# Side-chain changes in a minibinder against a DUF4123 protein

The target was a DUF4123 domain-containing protein from Longimicrobium sp.

Target sequence: MSAPATSNPLLQTRPASLEELRELAAAGRLYAVIDACDTPVVPEKARELGETRAVSLYRGTADEQYWAFAPYLFAVDGDLLDWIAADLWTEPWGIFAVADGDIEAVRRHFRRFLLVQAPDGEQWYFRFYDPRVLSTFLPSCSQIQLNDLFSDVAGYICTDSTGELLFLSLAEGSSSRKPPMRIRIWPQRGR

Starting binder sequence: MFEIDFTFEEFYEAMRQFNEMMKKLRKDDGADTRKEIRKLLNEISAIQQEVFKQFKEAKQKLNR

A model of the two together, with the target as the first chain:
């Protein structure tokens, strides 16, 4: 059993609220990555909203074969936020992200994390959009990893273990605007 | 402690089973198949949570 989480001094965490999410959505800054995971209303909602508002993070053959279980990226407005809060909230449905880019820029950002290289050279499917995974991963990150995860995203908002919303962002003074880099989430072997 | 090494084995087995069930889904898209896939994805998430907790603990010990 792992010990309780220890804070990462490079990371800032604070409570978030539904009111804050509504303000971000109204400003056009709120995105969500929603795990379809056998919930057909998710890809149906994405199709209804169209490509400027919703896209699968899979593409090509993977999307054609596995769309029913794919993570979908949404530009969140007030109506979609109400839908998430009413219908999905009680499950690890996904995560929110705060970003200033358009949906294609945010999609490019997240697609970098779907497959990551493990220390043995094999690729791992990284379920970063599971709030339990992301909220555990971020406190373990180095500065380089945080720069990558926040390069095009100003903050992540996840459900914590008590069902409350946590806003996670770079600590003041650690922020960096760097070119996108290849993601490494594992220490090198030989530690 | 080598919790990281045993978690990698569990992860690779879960990913193998996930890939096999996704193949089955293409041929037999039923409620039982979908339920098993959801279970495997939850197992993968749980393994990733444990691995990241162990990485955090190891980094904090080395950085003290």

Every structure and binding effect described here was computed rather than measured.

## The second helix and its neighbours

Applied to the starting binder, E57D was predicted to be neutral for binding. Neither glutamate nor the shorter aspartate made steady contact with the target from this spot on helix 2, which probably explained the tolerance. The starting design remained the current lead.

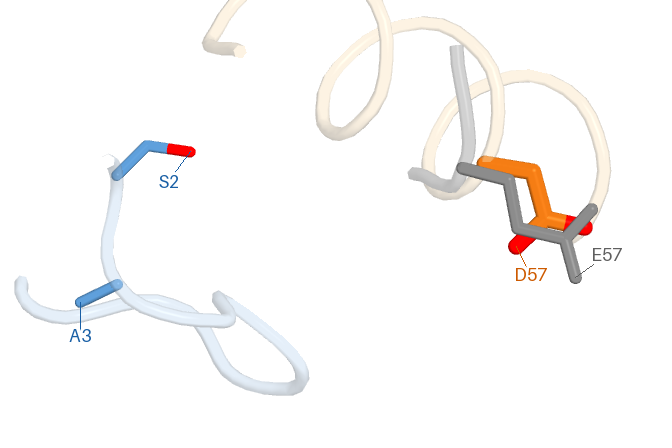
E57D near target Ser2 and Ala3, with the old side chain in gray, the new one in orange and target residues in blue. These views use one predicted model apiece and draw its polar contacts as dashes; some don't hold up in repeat predictions, and the text doesn't count them.

Within the binding region, F11L+F52Q disfavored predicted binding. Binder Phe11, on helix 1, had rested against target Trp124, while Phe52, on helix 2, had covered the target's Phe126, Val133, Thr136, Phe137 and Ile185. The variant could not be placed reliably and was dropped. Polar glutamine seemed a poor match for that largely hydrophobic patch, but neither change was tested alone.

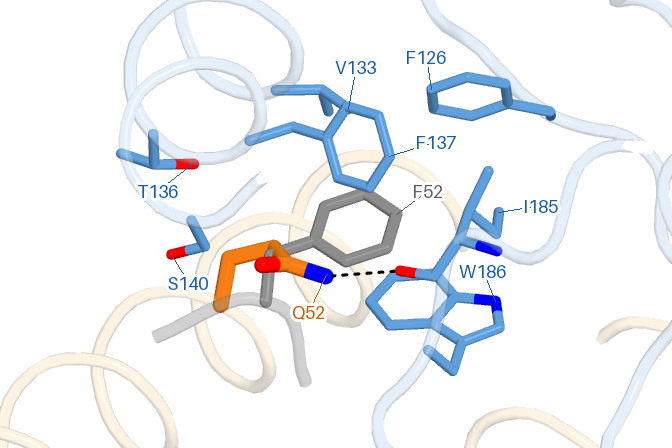
F52Q among target Phe126, Val133, Thr136, Phe137 and Ile185.

After R34K, the binder showed parity in predicted affinity with the current lead. Lysine, on helix 2, still lay against target Asp38 and Phe69 but lacked arginine's salt bridge to Asp38. A new hydrogen bond from the backbone of binder Leu41 to target Arg127 may have compensated. Arg34 was retained.

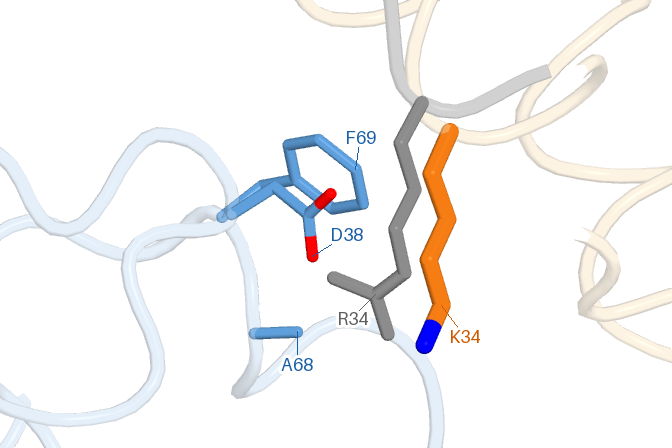
R34K beside target Asp38, Ala68 and Phe69.

## The target surface from Trp124 to Thr136

When M15Q+V51L was put into the binder, predicted affinity rose. On helix 1, Met15 had simply leaned on target Tyr125, whereas Gln15 hydrogen-bonded to that residue's backbone and touched target Trp124. On helix 2, Leu51 met target Trp124 where valine had met Trp186. An amide suits exposed strand backbone, and leucine reaches farther than valine, so either change could have helped. The variant became the current lead.

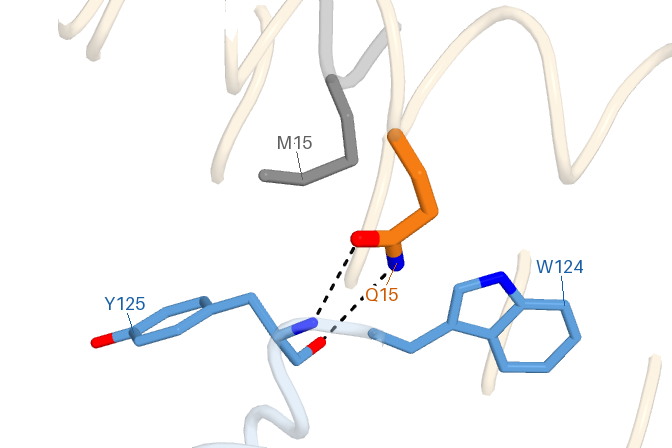
M15Q beside target Trp124 and Tyr125.

With S45Y in place, modelled binding fell sharply. Binder Ser45, midway along helix 2, had hydrogen-bonded to target Arg127 and Asp130. Tyrosine also carries a hydroxyl, but at the far end of a ring that probably could not fit there. No dependable arrangement of the complex emerged, and serine stayed.

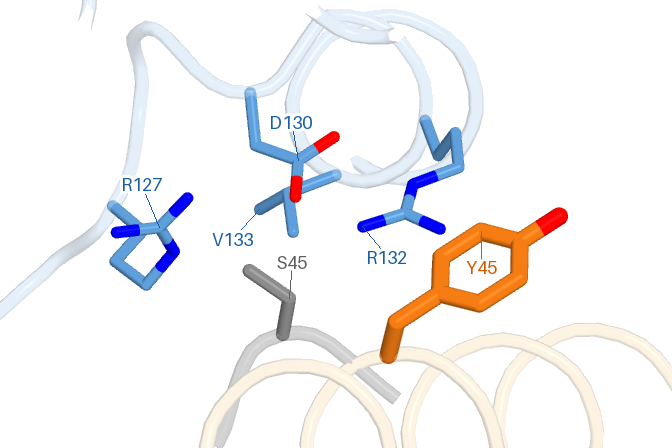
S45Y among target Arg127, Asp130, Arg132 and Val133.

The expected effect of Q49L on affinity was detrimental. Gln49, on helix 2, had touched target Arg132 and Val133. Leucine touched Arg132 and Thr136 instead, while binder Phe52 lost its own contact with Thr136. A purely hydrophobic side chain may have been a poorer neighbour for the charged arginine, and the change was discarded.

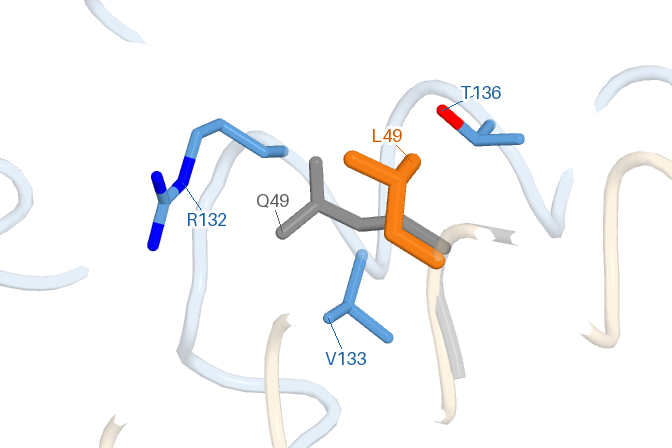
Q49L beside target Arg132, Val133 and Thr136.

## The flanking contacts of the first helix

Applied to the current lead, R26K was predicted to be detrimental to binding. Binder Arg26 had hydrogen-bonded to target Gln65 and lain against both it and Tyr66, whereas lysine only grazed Gln65. Positive charge alone was apparently no substitute for arginine's reach and broad hydrogen-bonding tip. Arg26 was kept.

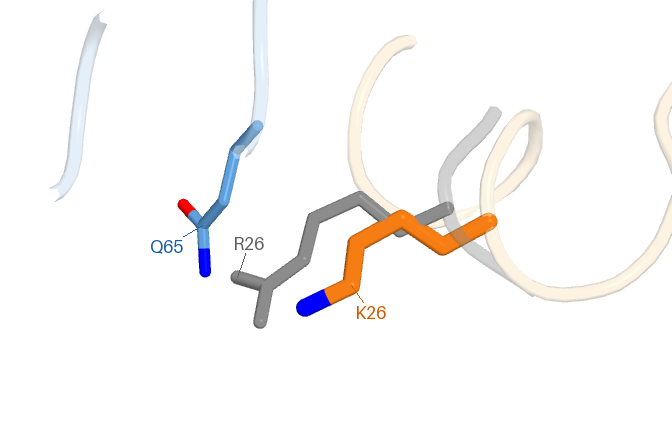
R26K near target Gln65, with the old binder laid onto the new pose.

Y12N+Q49G, within the binding region, disfavored computed binding. Binder Tyr12 had rested on target Asp120 and Trp124, but asparagine scarcely reached Trp124. On the other helix, Gly49 only brushed target Arg132, Val133 and Thr136. Both changes removed contact surface, and glycine also tends to destabilize helices, so either could have caused the loss. Neither was carried forward.

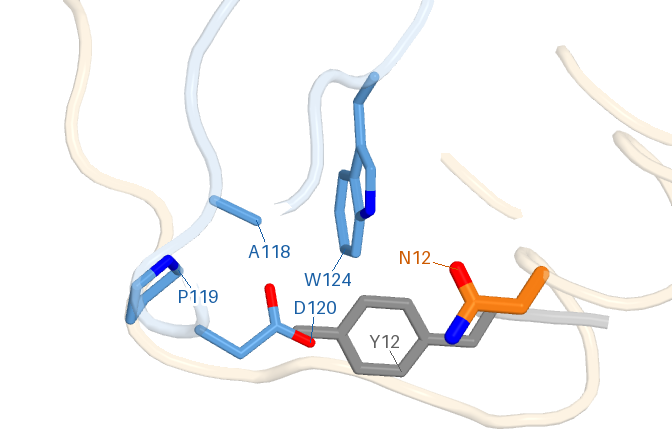
Y12N near target Ala118, Pro119, Asp120 and Trp124.

## Around the target's Arg127 and Trp124

After R34W+L41W, the binder showed a large loss in predicted affinity relative to the current lead. Binder Arg34 had formed a salt bridge with target Asp38, and Leu41, on helix 2, had nestled among the target's Cys37, Phe69, Tyr125 and Arg127. The variant had no trustworthy placement and was set aside. Lost charge pairing and crowding by tryptophan were both plausible causes.

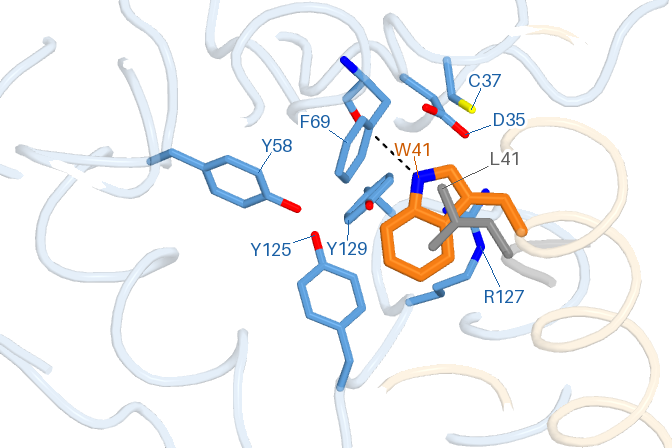
L41W among target Cys37, Phe69, Tyr125 and Arg127.

When I44E was introduced, predicted affinity fell steeply. Ile44, on helix 2, had lain against target Arg127, so glutamate might have seemed a natural partner, yet the modelled complex became uncertain. Arginine also offers an aliphatic stem and a flat face for packing, and a carboxylate may have lost that packing while being costly to strip of water. Isoleucine stayed.

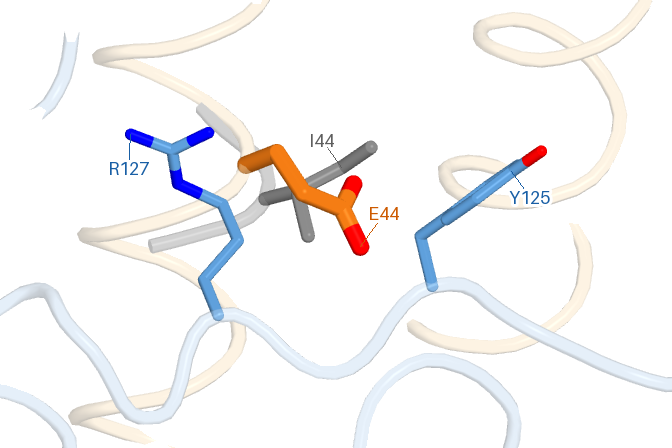
I44E beside target Tyr125 and Arg127.

With Q15I in place, computed binding dropped far below that of the current lead, which was retained. The variant could not be positioned with confidence. Isoleucine's side chain cannot make the hydrogen bond that binder Gln15 had formed with the backbone of target Tyr125. The original methionine had also lacked that bond, however, so isoleucine's branching near the helix backbone probably mattered too.

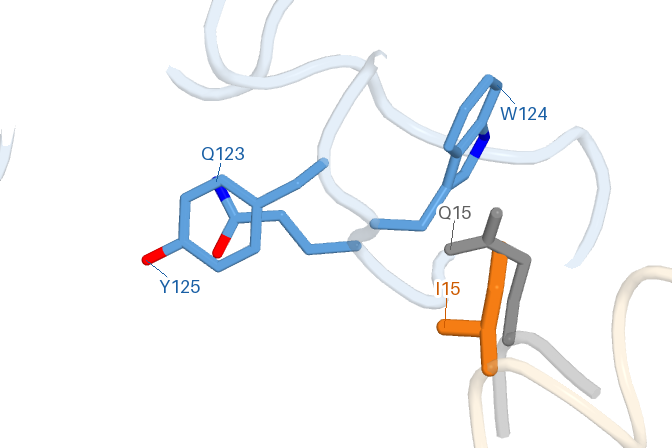
Q15I beside target Gln123, Trp124 and Tyr125.

The predicted effect of F11M on affinity was strongly beneficial. Binder Met11 lay against target Trp124 just as phenylalanine had, so the contacts alone did not explain the gain. A flexible, unbranched side chain may have fitted the indole ring more comfortably. This variant became the current lead, adding F11M to M15Q+V51L.

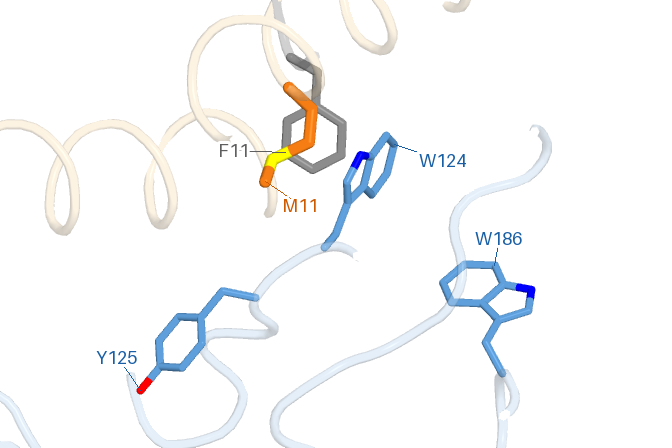
F11M near target Trp124, Tyr125 and Trp186.

Applied to this new lead, L51F was predicted to be highly detrimental. Binder Leu51 had touched target Trp124, but phenylalanine lay against Trp186 and Pro187 instead, and binder Tyr12 lost its packing against target Asp120. A hydrogen bond gained between binder Lys59 and the backbone of target Ser140 did not make up the difference. The ring may have been too bulky to settle beside Trp124, and leucine was kept.

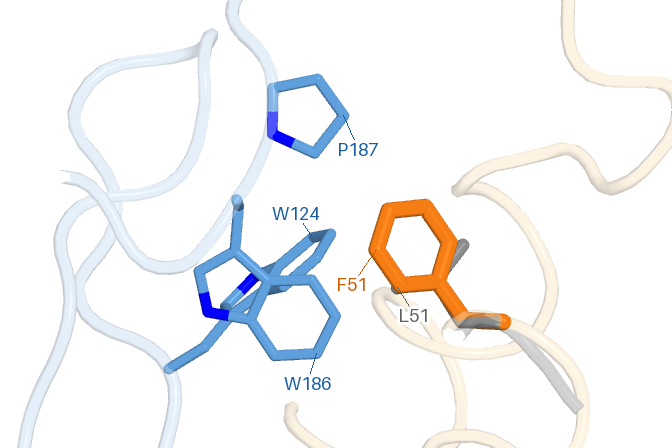
L51F among target Trp124, Trp186 and Pro187.

## The target's helical patches at Tyr66 and Arg132

Within the binding region of helix 1, M22Y+L25Y strongly disfavored predicted binding. Binder Tyr22 kept methionine's contact with target Tyr66 and added a hydrogen bond to the backbone of Gln65. However, binder Arg26 lost its packing against Gln65, and Tyr25 touched only target Phe69, where leucine had also reached Tyr66. The new rings, about a helical turn apart, may have crowded this patch. The pair was rejected.

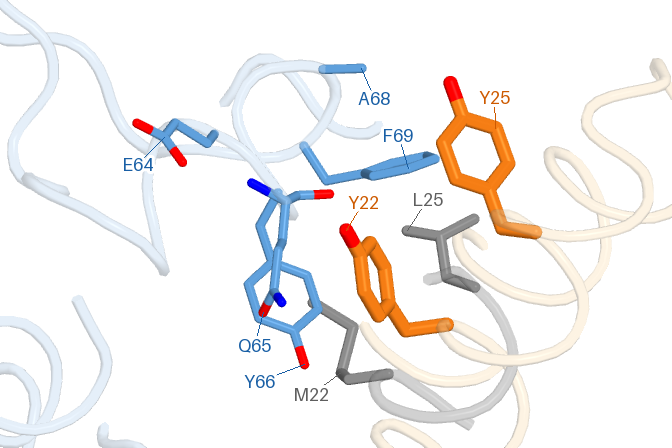
M22Y+L25Y near target Gln65, Tyr66 and Phe69.

After L25Y alone, the binder showed a gain in predicted affinity over the current lead and replaced it. Binder Tyr25 touched target Tyr66 and Phe69, the same partners as leucine, perhaps offering those aromatic rings a broader surface. This suggested that the preceding loss had come from M22Y, either by itself or in combination with Tyr25.

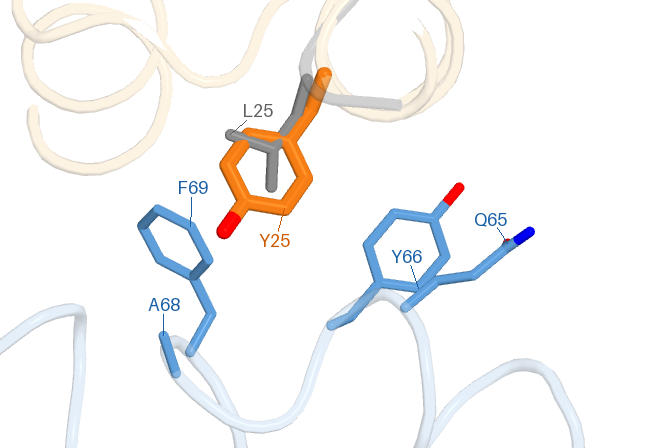
L25Y beside target Gln65, Tyr66, Ala68 and Phe69.

When Q49E was put into the binder, predicted affinity held. Glutamate touched target Arg132 and Thr136, with no salt bridge appearing. Leucine had made the same switch from Val133 to Thr136 in an earlier lead and fared worse, which suggested that polarity mattered more at binder position 49 than the Val133 contact did. Gln49 was retained.

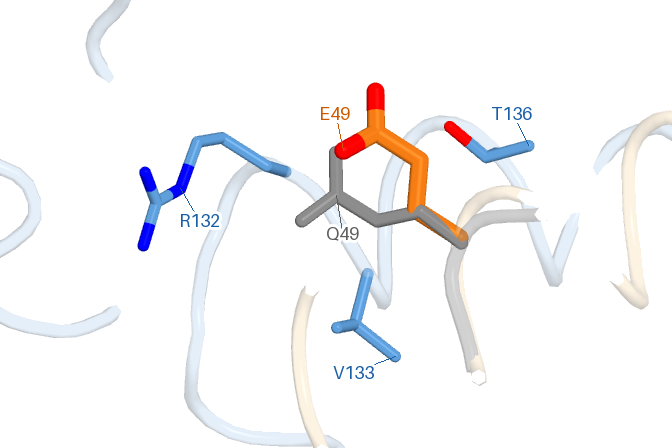
Q49E beside target Arg132, Val133 and Thr136.

## The interface as a whole

The best design carried F11M+M15Q+L25Y+V51L. It was predicted to bind far better than the starting binder, with a confidently modelled interface.

Final binder sequence: MFEIDFTFEEMYEAQRQFNEMMKKYRKDDGADTRKEIRKLLNEISAIQQELFKQFKEAKQKLNR

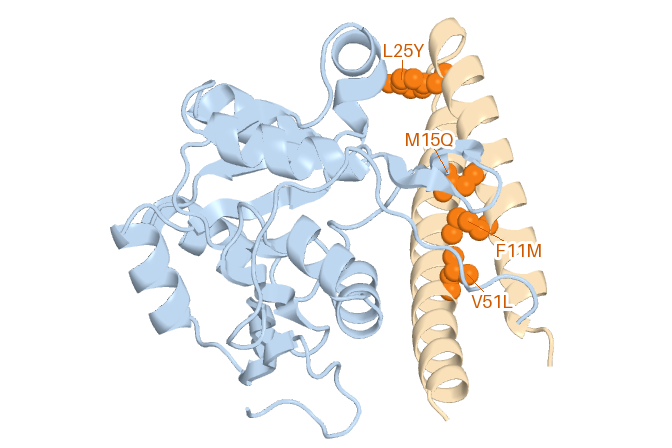
The final complex, with the target in pale blue, the binder in pale orange and the side chains changed by F11M+M15Q+L25Y+V51L as orange spheres.

The predictions favored a binder that surrounded target Trp124 with flexible Met11, aromatic Tyr12, mid-sized Leu51 and Gln15, whose amide also reached the strand backbone, although Gln15 and Leu51 were only introduced together. Near target Arg127, they favored aliphatic Leu41 and Ile44 beside a small, hydrogen-bonding Ser45. Binder Phe52 covered the adjoining hydrophobic patch, and Gln48, never varied, hydrogen-bonded to the target backbone.

Toward the edges, the models preferred binder Tyr25 against target Tyr66 and Phe69, arginine at binder position 26, and a polar glutamine or glutamate at 49. Position 34 accepted either arginine or lysine.

The single changes to avoid most, by these predictions, were large rings at binder positions 45 and 51, an acidic side chain at 44 and a beta-branched one at 15. Tyrosine at 22, tryptophan at 34 and 41, and loss of the rings at 12 and 52 also looked risky, though each was seen only alongside another change.